The binder covered a surface of the SpoIIAA-like protein from Bacteroidia where hydrophobic side chains from strands and helices lie between loops with exposed backbone groups. It was a 64-residue minibinder with three helices, the first and third of which made most of the starting contacts. All structures and outcomes were computed rather than measured, each effect reflecting how a prediction model rated the interface.

Target sequence: MEIYSSPVVRIEFDTTKKLLLQKWIGFASSVQFREAIDKTVEFVKGNQVKYLMSNTVEQKPVGPEESKYAASVMPQLFGGGVKAMAFVMPKNVITKLALSSFAKEKGMPDNVQYFDNLAEAETWLLKH

Starting binder: SEEEEKNRKIFREMIEYLKKEGGQYPIMKRIIEILETNNDEKFFNAGLGIMLYYMLEKIKKANQ

The two are predicted to dock like this:
């Protein structure tokens, strides 16, 4: 079920798995990015969403302020019932983050994880 | 290309932000070095940026 679509993102909800999937494409403006994040939060607050998968493989960067905004809404997603979040990234990004045992120890909650494979991300999400 | 230059600009903005806000923390300094040494400008995306910001904020809180 598609819940939102724009030139830079498609957001779909799997009602059986309670999985909200974002597929990002290209460069989003601040307005485009924030609007998509706002729609995600709104939907989580009004529906039984257990899992969020953010597919960023084709997503180009956003600035520090947009990164800050996205991170700032994560408590609302968890408070709305989301049990786990998975970020799917290009493989070479994950390789650079493999040195990131520091990040896992200091930076990310146990229920937030990154993957280079959609199927692995989904399998991980569904265990929570 | 034009998209590559835009990506580089946003990458450099993020790196400068991380240096300004967290360059004093050894863990963040190491992460910045890895990103700069491996020429990650080509592969920088929003997902990585969000993670880097989130890590920075957690490191800052741990040192308050």
């Amino acid at each position: 079920m598609e819940i939102y679509s724009s030139p830079v993102v498609r957001i779909e909800f799997d009602t059986t798995k309670k999985l909200l999937l974002q597929k990002w494409i290209g460069f989003a403006s601040s307005v485009q990015f924030r609007e998509a994040i706002d729609k995600t939060v709104e939907f989580v607050k009004g529906n039984q969403v257990k899992y969020l998968m953010s597919n960023t493989v084709e997503q180009k960067p956003v600035g520090p302020e947009e990164s800050k905004y996205a991170a700032s809404v994560m408590p609302q997603l968890f408070g709305g019932g989301v049990k786990a979040m998975a970020f799917v990234m290009p493989k070479n990004v994950i390789t650079k983050l493999a040195l990131s045992s520091f990040a896992k120890e200091k930076g990310m909650p146990d229920n937030v994880q990154y993957f280079d494979n959609l199927a692995e991300a989904e399998t991980w999400l569904l265990k929570h | 290309s034009e998209e590559e230059e835009k990506n580089r600009k946003i990458f450099r903005e993020m790196i400068e932000y991380l240096k300004k806000e967290g360059g004093q923390y050894p863990i963040m300094k190491r992460i910045i070095e890895i990103l700069e040494t491996n020429n990650d400008e080509k592969f920088f995306n929003a997902g990585l940026g969000i993670m880097l910001y989130y890590m920075l904020e957690k490191i800052k809180k741990a040192n308050q």

Each mutant was built on, and compared with, the best design so far, called the reference. Target residues are marked as such, and all others belong to the binder.

R30->W + K58->W gave a far poorer predicted binder than the starting design. R30 in helix 2 had made no consistent contact, while K58 in helix 3 had rested against target G107. The mutant could not be placed on the target with confidence, so its contacts offered no explanation and neither tryptophan could be singled out.

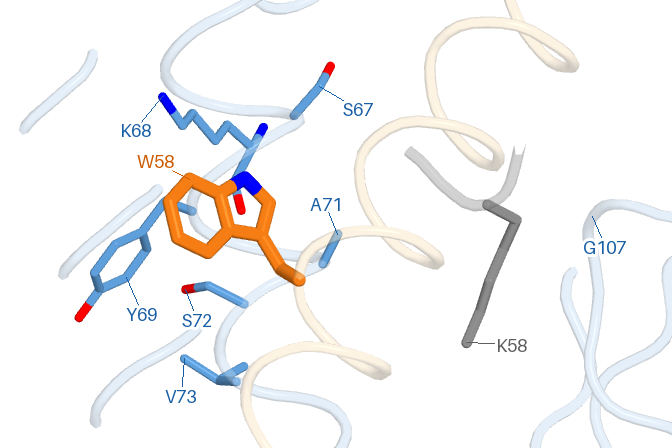
K58->W, with the mutant laid onto the reference pose, showing the old side chain in gray, the new one in orange and target residues including A71, S72 and G107 in blue. Here and below, any dashes link polar atoms that lie close in one sampled model; a bond that most other predictions lack is treated as absent in the text.

K6->Y + M51->I + Y53->K was predicted to destabilize the complex. Position 6 stayed on target F27, and I51 added target M89 and M108 to the contacts of methionine. In helix 3, K53 hydrogen-bonded to the backbone of target P64 but gave up target A71, while M14 and Y17 lost target P64. Removing the aromatic ring at 53 may have loosened this region, although that swap was not tested alone.

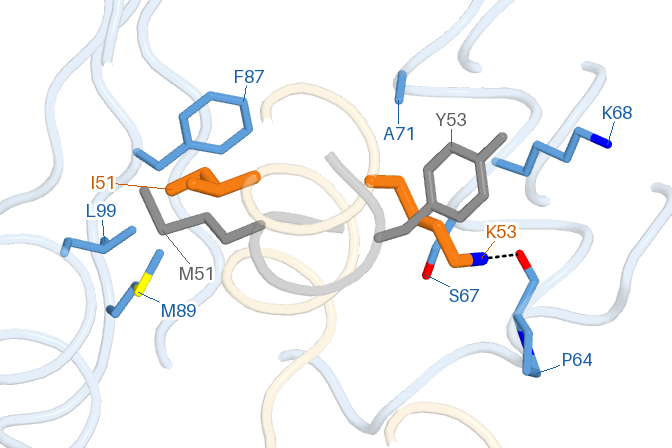
M51->I and Y53->K with target P64, S67, K68, A71, F87 and M89.

E3->I + K58->R left the modelled interface about as good as before. I3 in helix 1 lay against target F27, as the glutamate had. R58 hydrogen-bonded to the backbone of target G107 and touched target P109, without a net benefit for the pair.

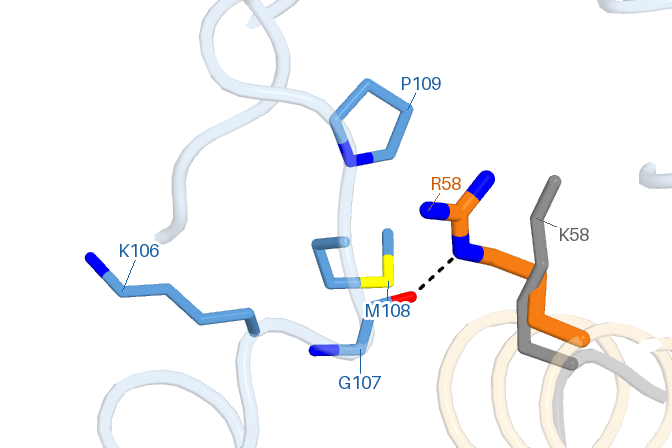
K58->R beside the target loop from K106 to P109.

The calculation was indifferent to M51->L + K58->V. L51 kept target F87 and Y114 and also reached target M89 and M108, while position 58 shifted from target G107 to target P109. This hydrophobic patch appeared to accept another nonpolar side chain of similar size.

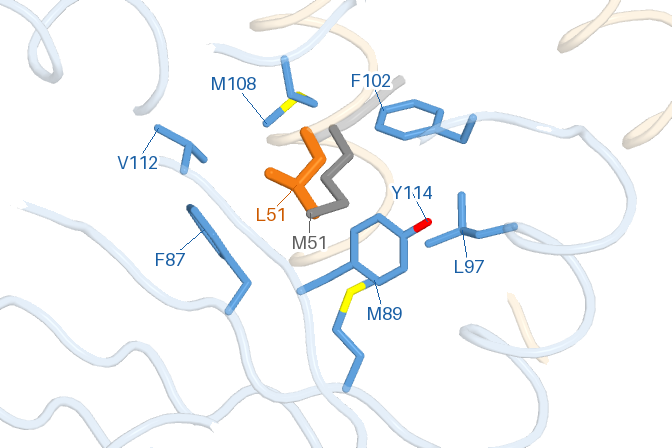
M51->L among target F87, M89, M108 and Y114.

F43->Q + F44->Y + Y53->W made little difference to predicted binding, and the starting design remained the reference. All three positions kept their partners: target N92 and P61 for loop residues 43 and 44, respectively, and target S67, K68 and A71 for 53. Gains elsewhere, including a salt bridge from R30 to target E105, came with lost contacts along helix 3.

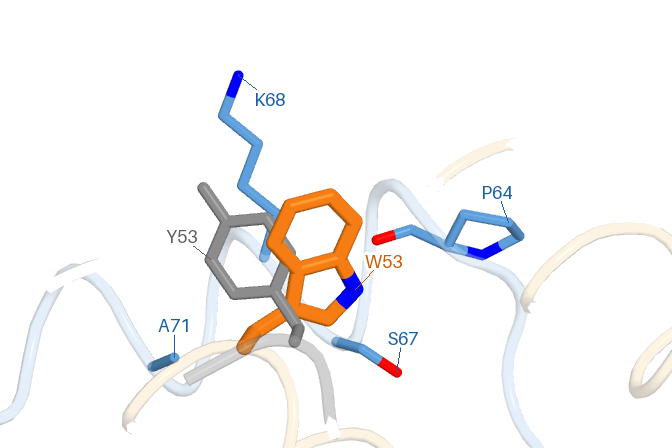
Y53->W against target P64, S67, K68 and A71.

A46->G, at the start of helix 3, gave a far better predicted binder and became the reference. Alanine had packed against target Q59, P61 and V62. Glycine instead formed a backbone-to-backbone hydrogen bond with target K60, and the backbone of neighboring G47 bonded to target Q59. Removing the methyl group probably let the main chain approach the target loop closely enough to pair with it. This single swap accounted for the gain, even though M51 and K58 each lost some packing.

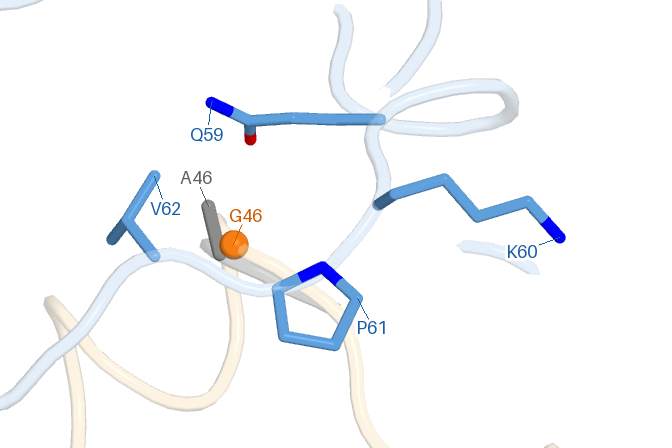
A46->G beside target Q59, K60, P61 and V62.

With Y17->S + K58->R, the modelled interface improved, and both swaps were carried forward. S17 in helix 1 still touched target P64, and R58 settled on target P109, which the lysine had only grazed. E21 gained a salt bridge to target K68, perhaps because the smaller residue at 17 made room. K58->R had earlier been part of a neutral mutant, and its share here could not be separated.

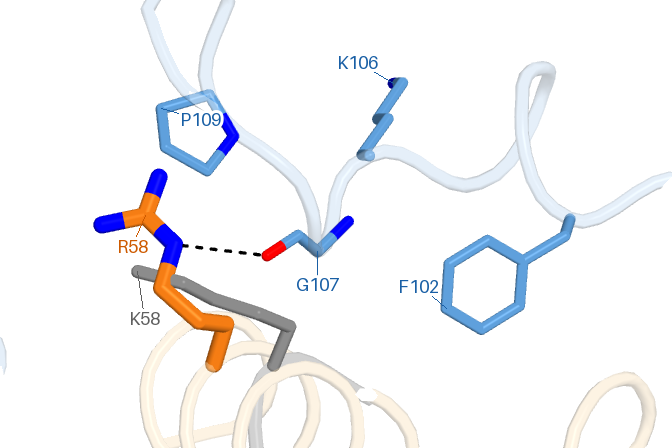
K58->R near target F102, K106, G107 and P109.

N7->S + N38->E + F43->E was expected to bind about as well as the reference. S7 stayed on target P61. E38 engaged target K96 more closely than asparagine had, and E43 added a salt bridge to the same lysine while keeping the old packing. Exposed charge pairs often barely repay the cost of shedding water, which may explain the lack of gain.

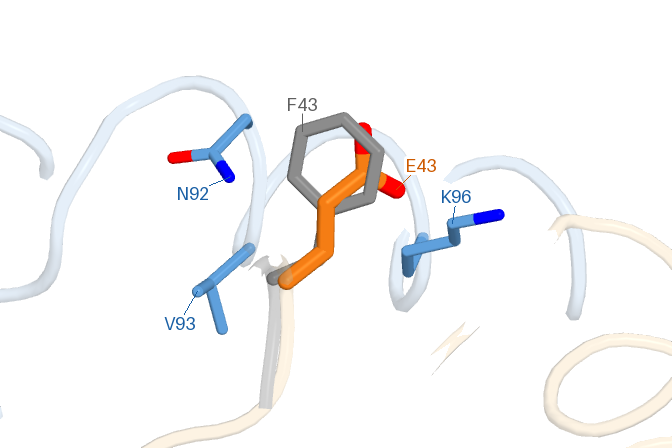
F43->E with target N92, V93 and K96.

E13->V + N45->M was disfavored by the calculation. Position 13 remained on target P64. In the loop before helix 3, N45 had hydrogen-bonded to both the backbone and the side chain of target T56. Methionine replaced these bonds with packing against target T56, M89, P90 and V93, apparently a poor exchange.

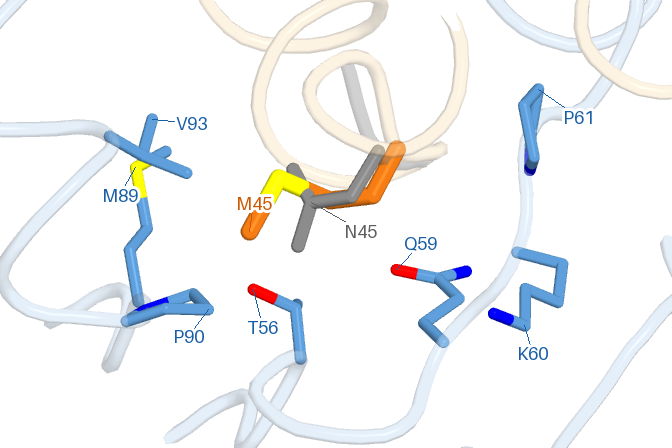
N45->M among target T56, M89, P90 and V93.

K6->L + N45->L was expected to be a weaker binder. L6 retained target F27, but L45 lay against target M89 and P90 with no bond to target T56, and the bond between G46 and target K60 also disappeared. Neither replacement of N45 was made alone, but together they suggested that its small polar amide anchored the loop in a way that hydrophobic side chains could not.

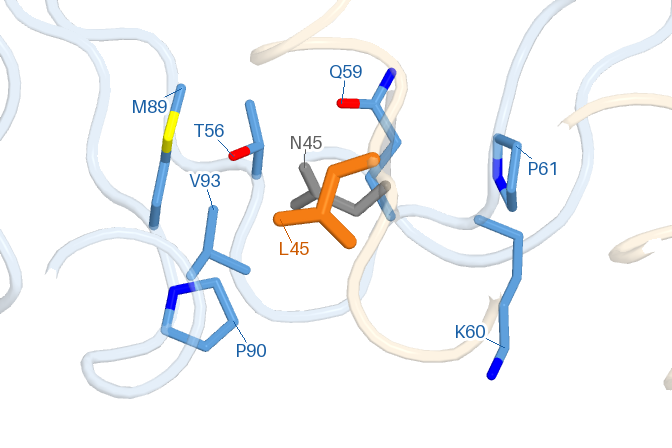
N45->L near target T56, K60, M89 and P90.

N7->E had no appreciable effect on predicted binding. The glutamate kept target P61, reached target F27 and formed a salt bridge with target K60, while I50 lost target S67. A complementary charge at this position in helix 1 was not enough by itself to improve the design.

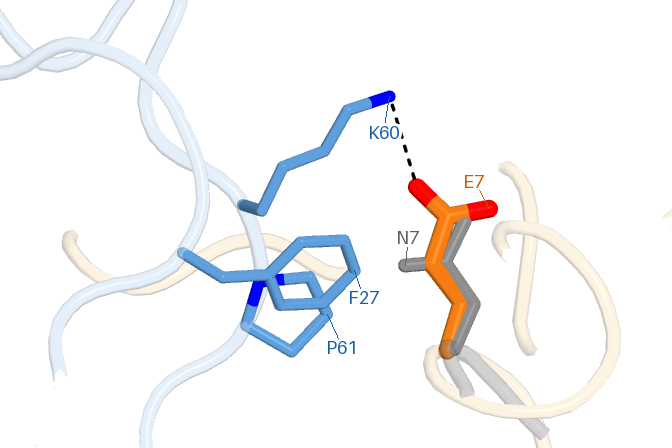
N7->E with target F27, K60 and P61.

N7->K + E16->K + D40->M was predicted to stabilize the complex and became the reference. K7 added packing on target F27, despite lying near the like charge of target K60. Loop residue M40 reached target K96, whereas the aspartate had had no steady partner, and position 16 stayed out of the interface. R30 also gained a salt bridge to target E105. The added packing may have outweighed the repulsion, but no one swap could be credited.

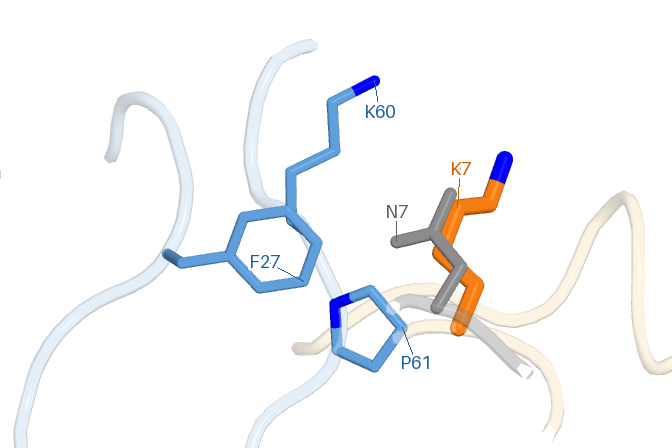
N7->K with target F27, K60 and P61.

With I34->N + G49->D + M55->S, the modelled interface deteriorated. N34 in helix 2 added a hydrogen bond to target S101. In helix 3, D49 bonded to the backbone of target V62 and G63, where glycine had only brushed target S67, and S55 bonded to the backbone of target G107 but lost target M108. The backbone bond of G46 moved from target K60 to target Q59. The new polar contacts probably could not compensate for reduced hydrophobic packing and altered pairing with the loop.

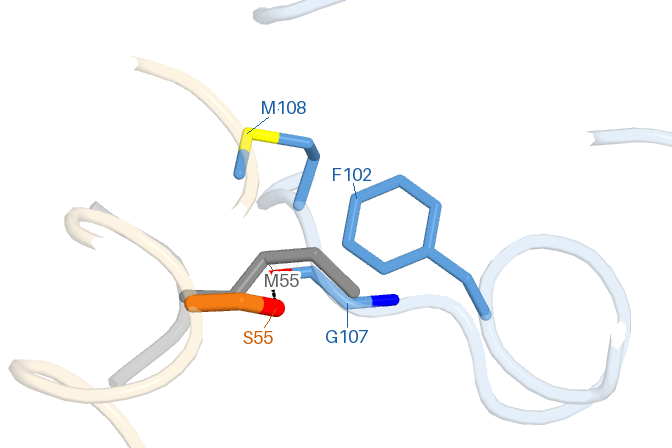
M55->S beside target F102, G107 and M108.

K7->N + M14->Y gave a poorer predicted binder. Returning to asparagine at 7 removed the contact with target F27. In the same helix, M14 had touched only target P64, whereas Y14 also hydrogen-bonded to target S67 and the backbone of target V62 and G63. The lost packing at 7 may have mattered, but the contacts did not clearly explain the decline.

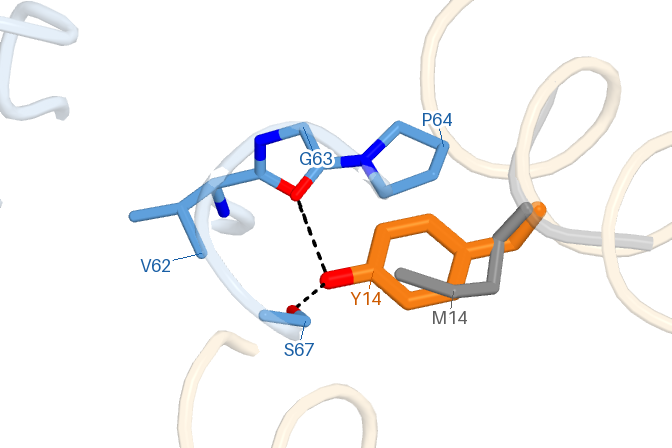
M14->Y with target V62, G63, P64 and S67.

N38->Y + G49->K was strongly disfavored by the calculation. Y38 in helix 2 traded a backbone hydrogen bond to target K96 for packing on target L99 and S100. K49 pressed against target S67 and bonded to the backbone of target V62, while helix 1 lost contacts with target F27 and P64. As with aspartate, a charged side chain at 49 may have crowded a closely fitted region, though both cases involved other swaps.

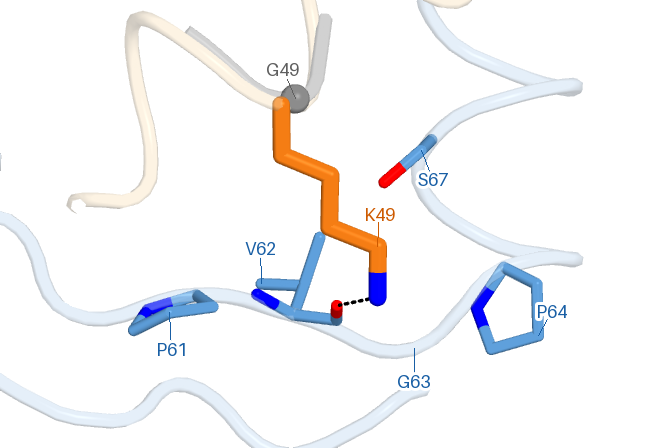
G49->K beside target P61, V62, G63, P64 and S67.

Predicted binding was essentially unchanged by K6->Q + F44->M. Glutamine took over the lysine's contact with target F27. M44 scarcely reached target P61, on which the phenylalanine had rested, suggesting that an aromatic ring was dispensable at this loop position.

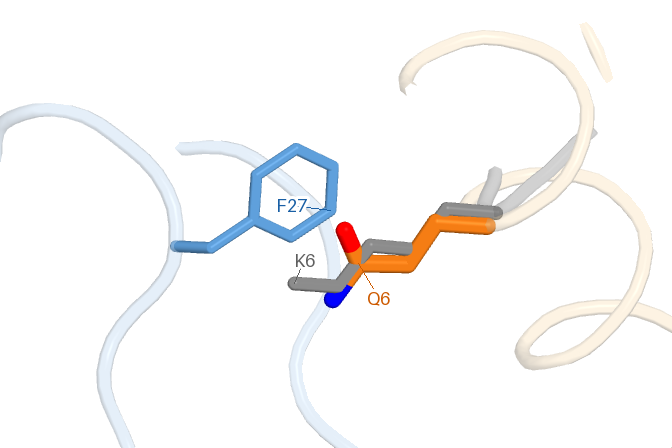
K6->Q against target F27.

E21->R + F43->Y was neither favored nor disfavored by the calculation. R21 in helix 1 exchanged the salt bridge to target K68 for one to target E65, while remaining close to the positive lysine. Y43 kept target N92 and K96 and added target V93. One charge pair seemed to substitute for the other.

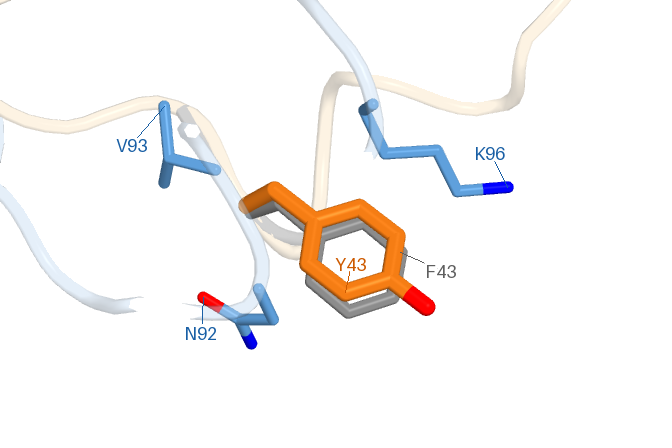
F43->Y with target N92, V93 and K96.

M14->Y + E57->L was expected to be a stronger binder, and both swaps entered the reference. E57 in helix 3 had made no steady contact, but leucine packed on target A71 and S72. Y14 lay against target P64 and S67, this time without hydrogen bonds, and L48, M51 and Y54 gained nonpolar contacts. Because M14->Y had also appeared in a disfavored mutant, extension of the hydrophobic face by L57 was a plausible cause, but it was not isolated.

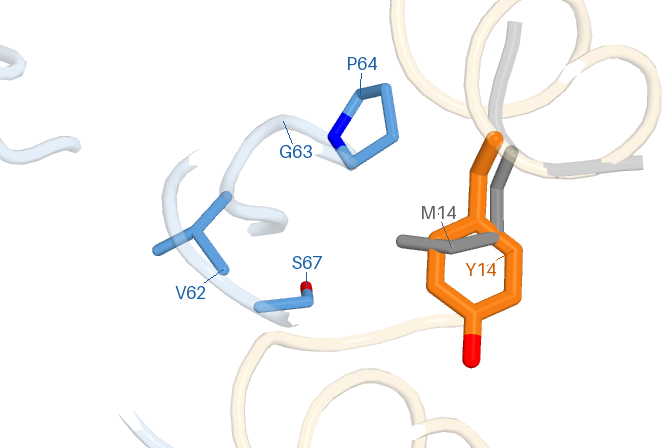
M14->Y near target V62, G63, P64 and S67.

F43->Y alone left predicted binding about the same and was not retained. Tyrosine touched target N92 and K96, just as phenylalanine had, while I34 and N38 lost contacts. The added hydroxyl offered no evident advantage.

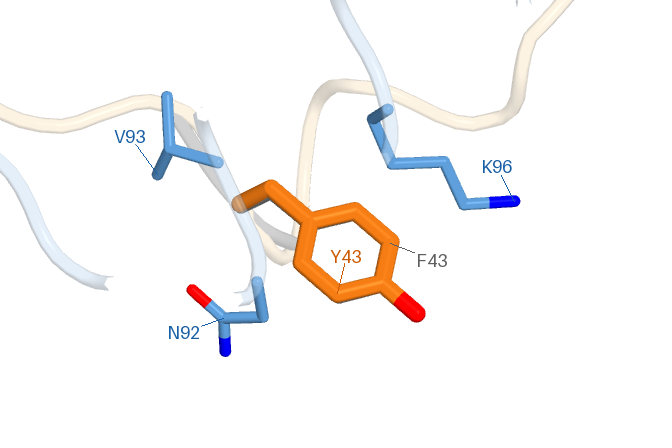
F43->Y beside target N92, V93 and K96.

The best design overall carried N7->K + M14->Y + E16->K + Y17->S + D40->M + A46->G + E57->L + K58->R. It was a far better predicted binder than the start, and its interface was modelled with confidence.

Final binder: SEEEEKKRKIFREYIKSLKKEGGQYPIMKRIIEILETNNMEKFFNGGLGIMLYYMLLRIKKANQ

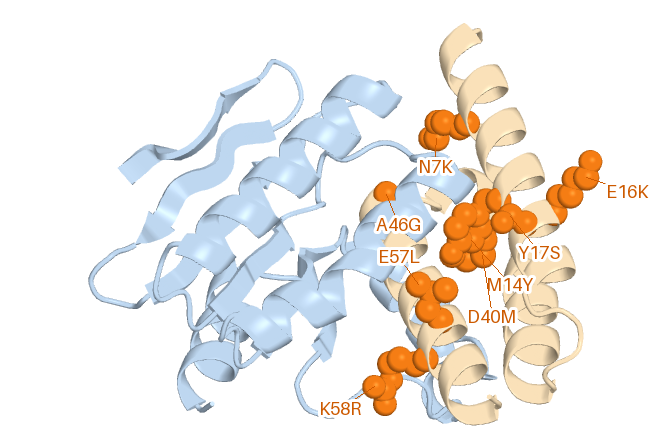
The final complex, with the target in pale blue, the binder in pale orange and side chains that differ from the start as orange spheres.

The predictions favored a binder whose backbone fitted closely against the target loop around Q59 to V62. Glycine at 46 was the clearest preference, allowing a main-chain bond to target K60, with N45 alongside it bonding to target T56. Beyond this polar anchor, helix 3 presented a hydrophobic face: L48, I50 and M51 covered the patch around target F87 and M89, Y54 and M55 met target M108, and L57 reached target A71 and S72. An aromatic residue at 53 lay on target S67 and K68, and R58 met target G107 and P109. Helix 1 flanked this core, with K7 and I10 on target F27 and P61 and Y14 on target P64, while I31 and I34 of helix 2 covered target F102.

The calculation disfavored mutants with hydrophobic replacements for N45, charged side chains in place of G49, lysine at 53, or tryptophans at both 30 and 58, although each of these came from combined swaps. Positions 6, 21, 43 and 44 appeared more tolerant. Extra salt bridges and side-chain hydrogen bonds did not reliably help, and the predictions instead favored close backbone pairing at the loop, backed by broad nonpolar packing.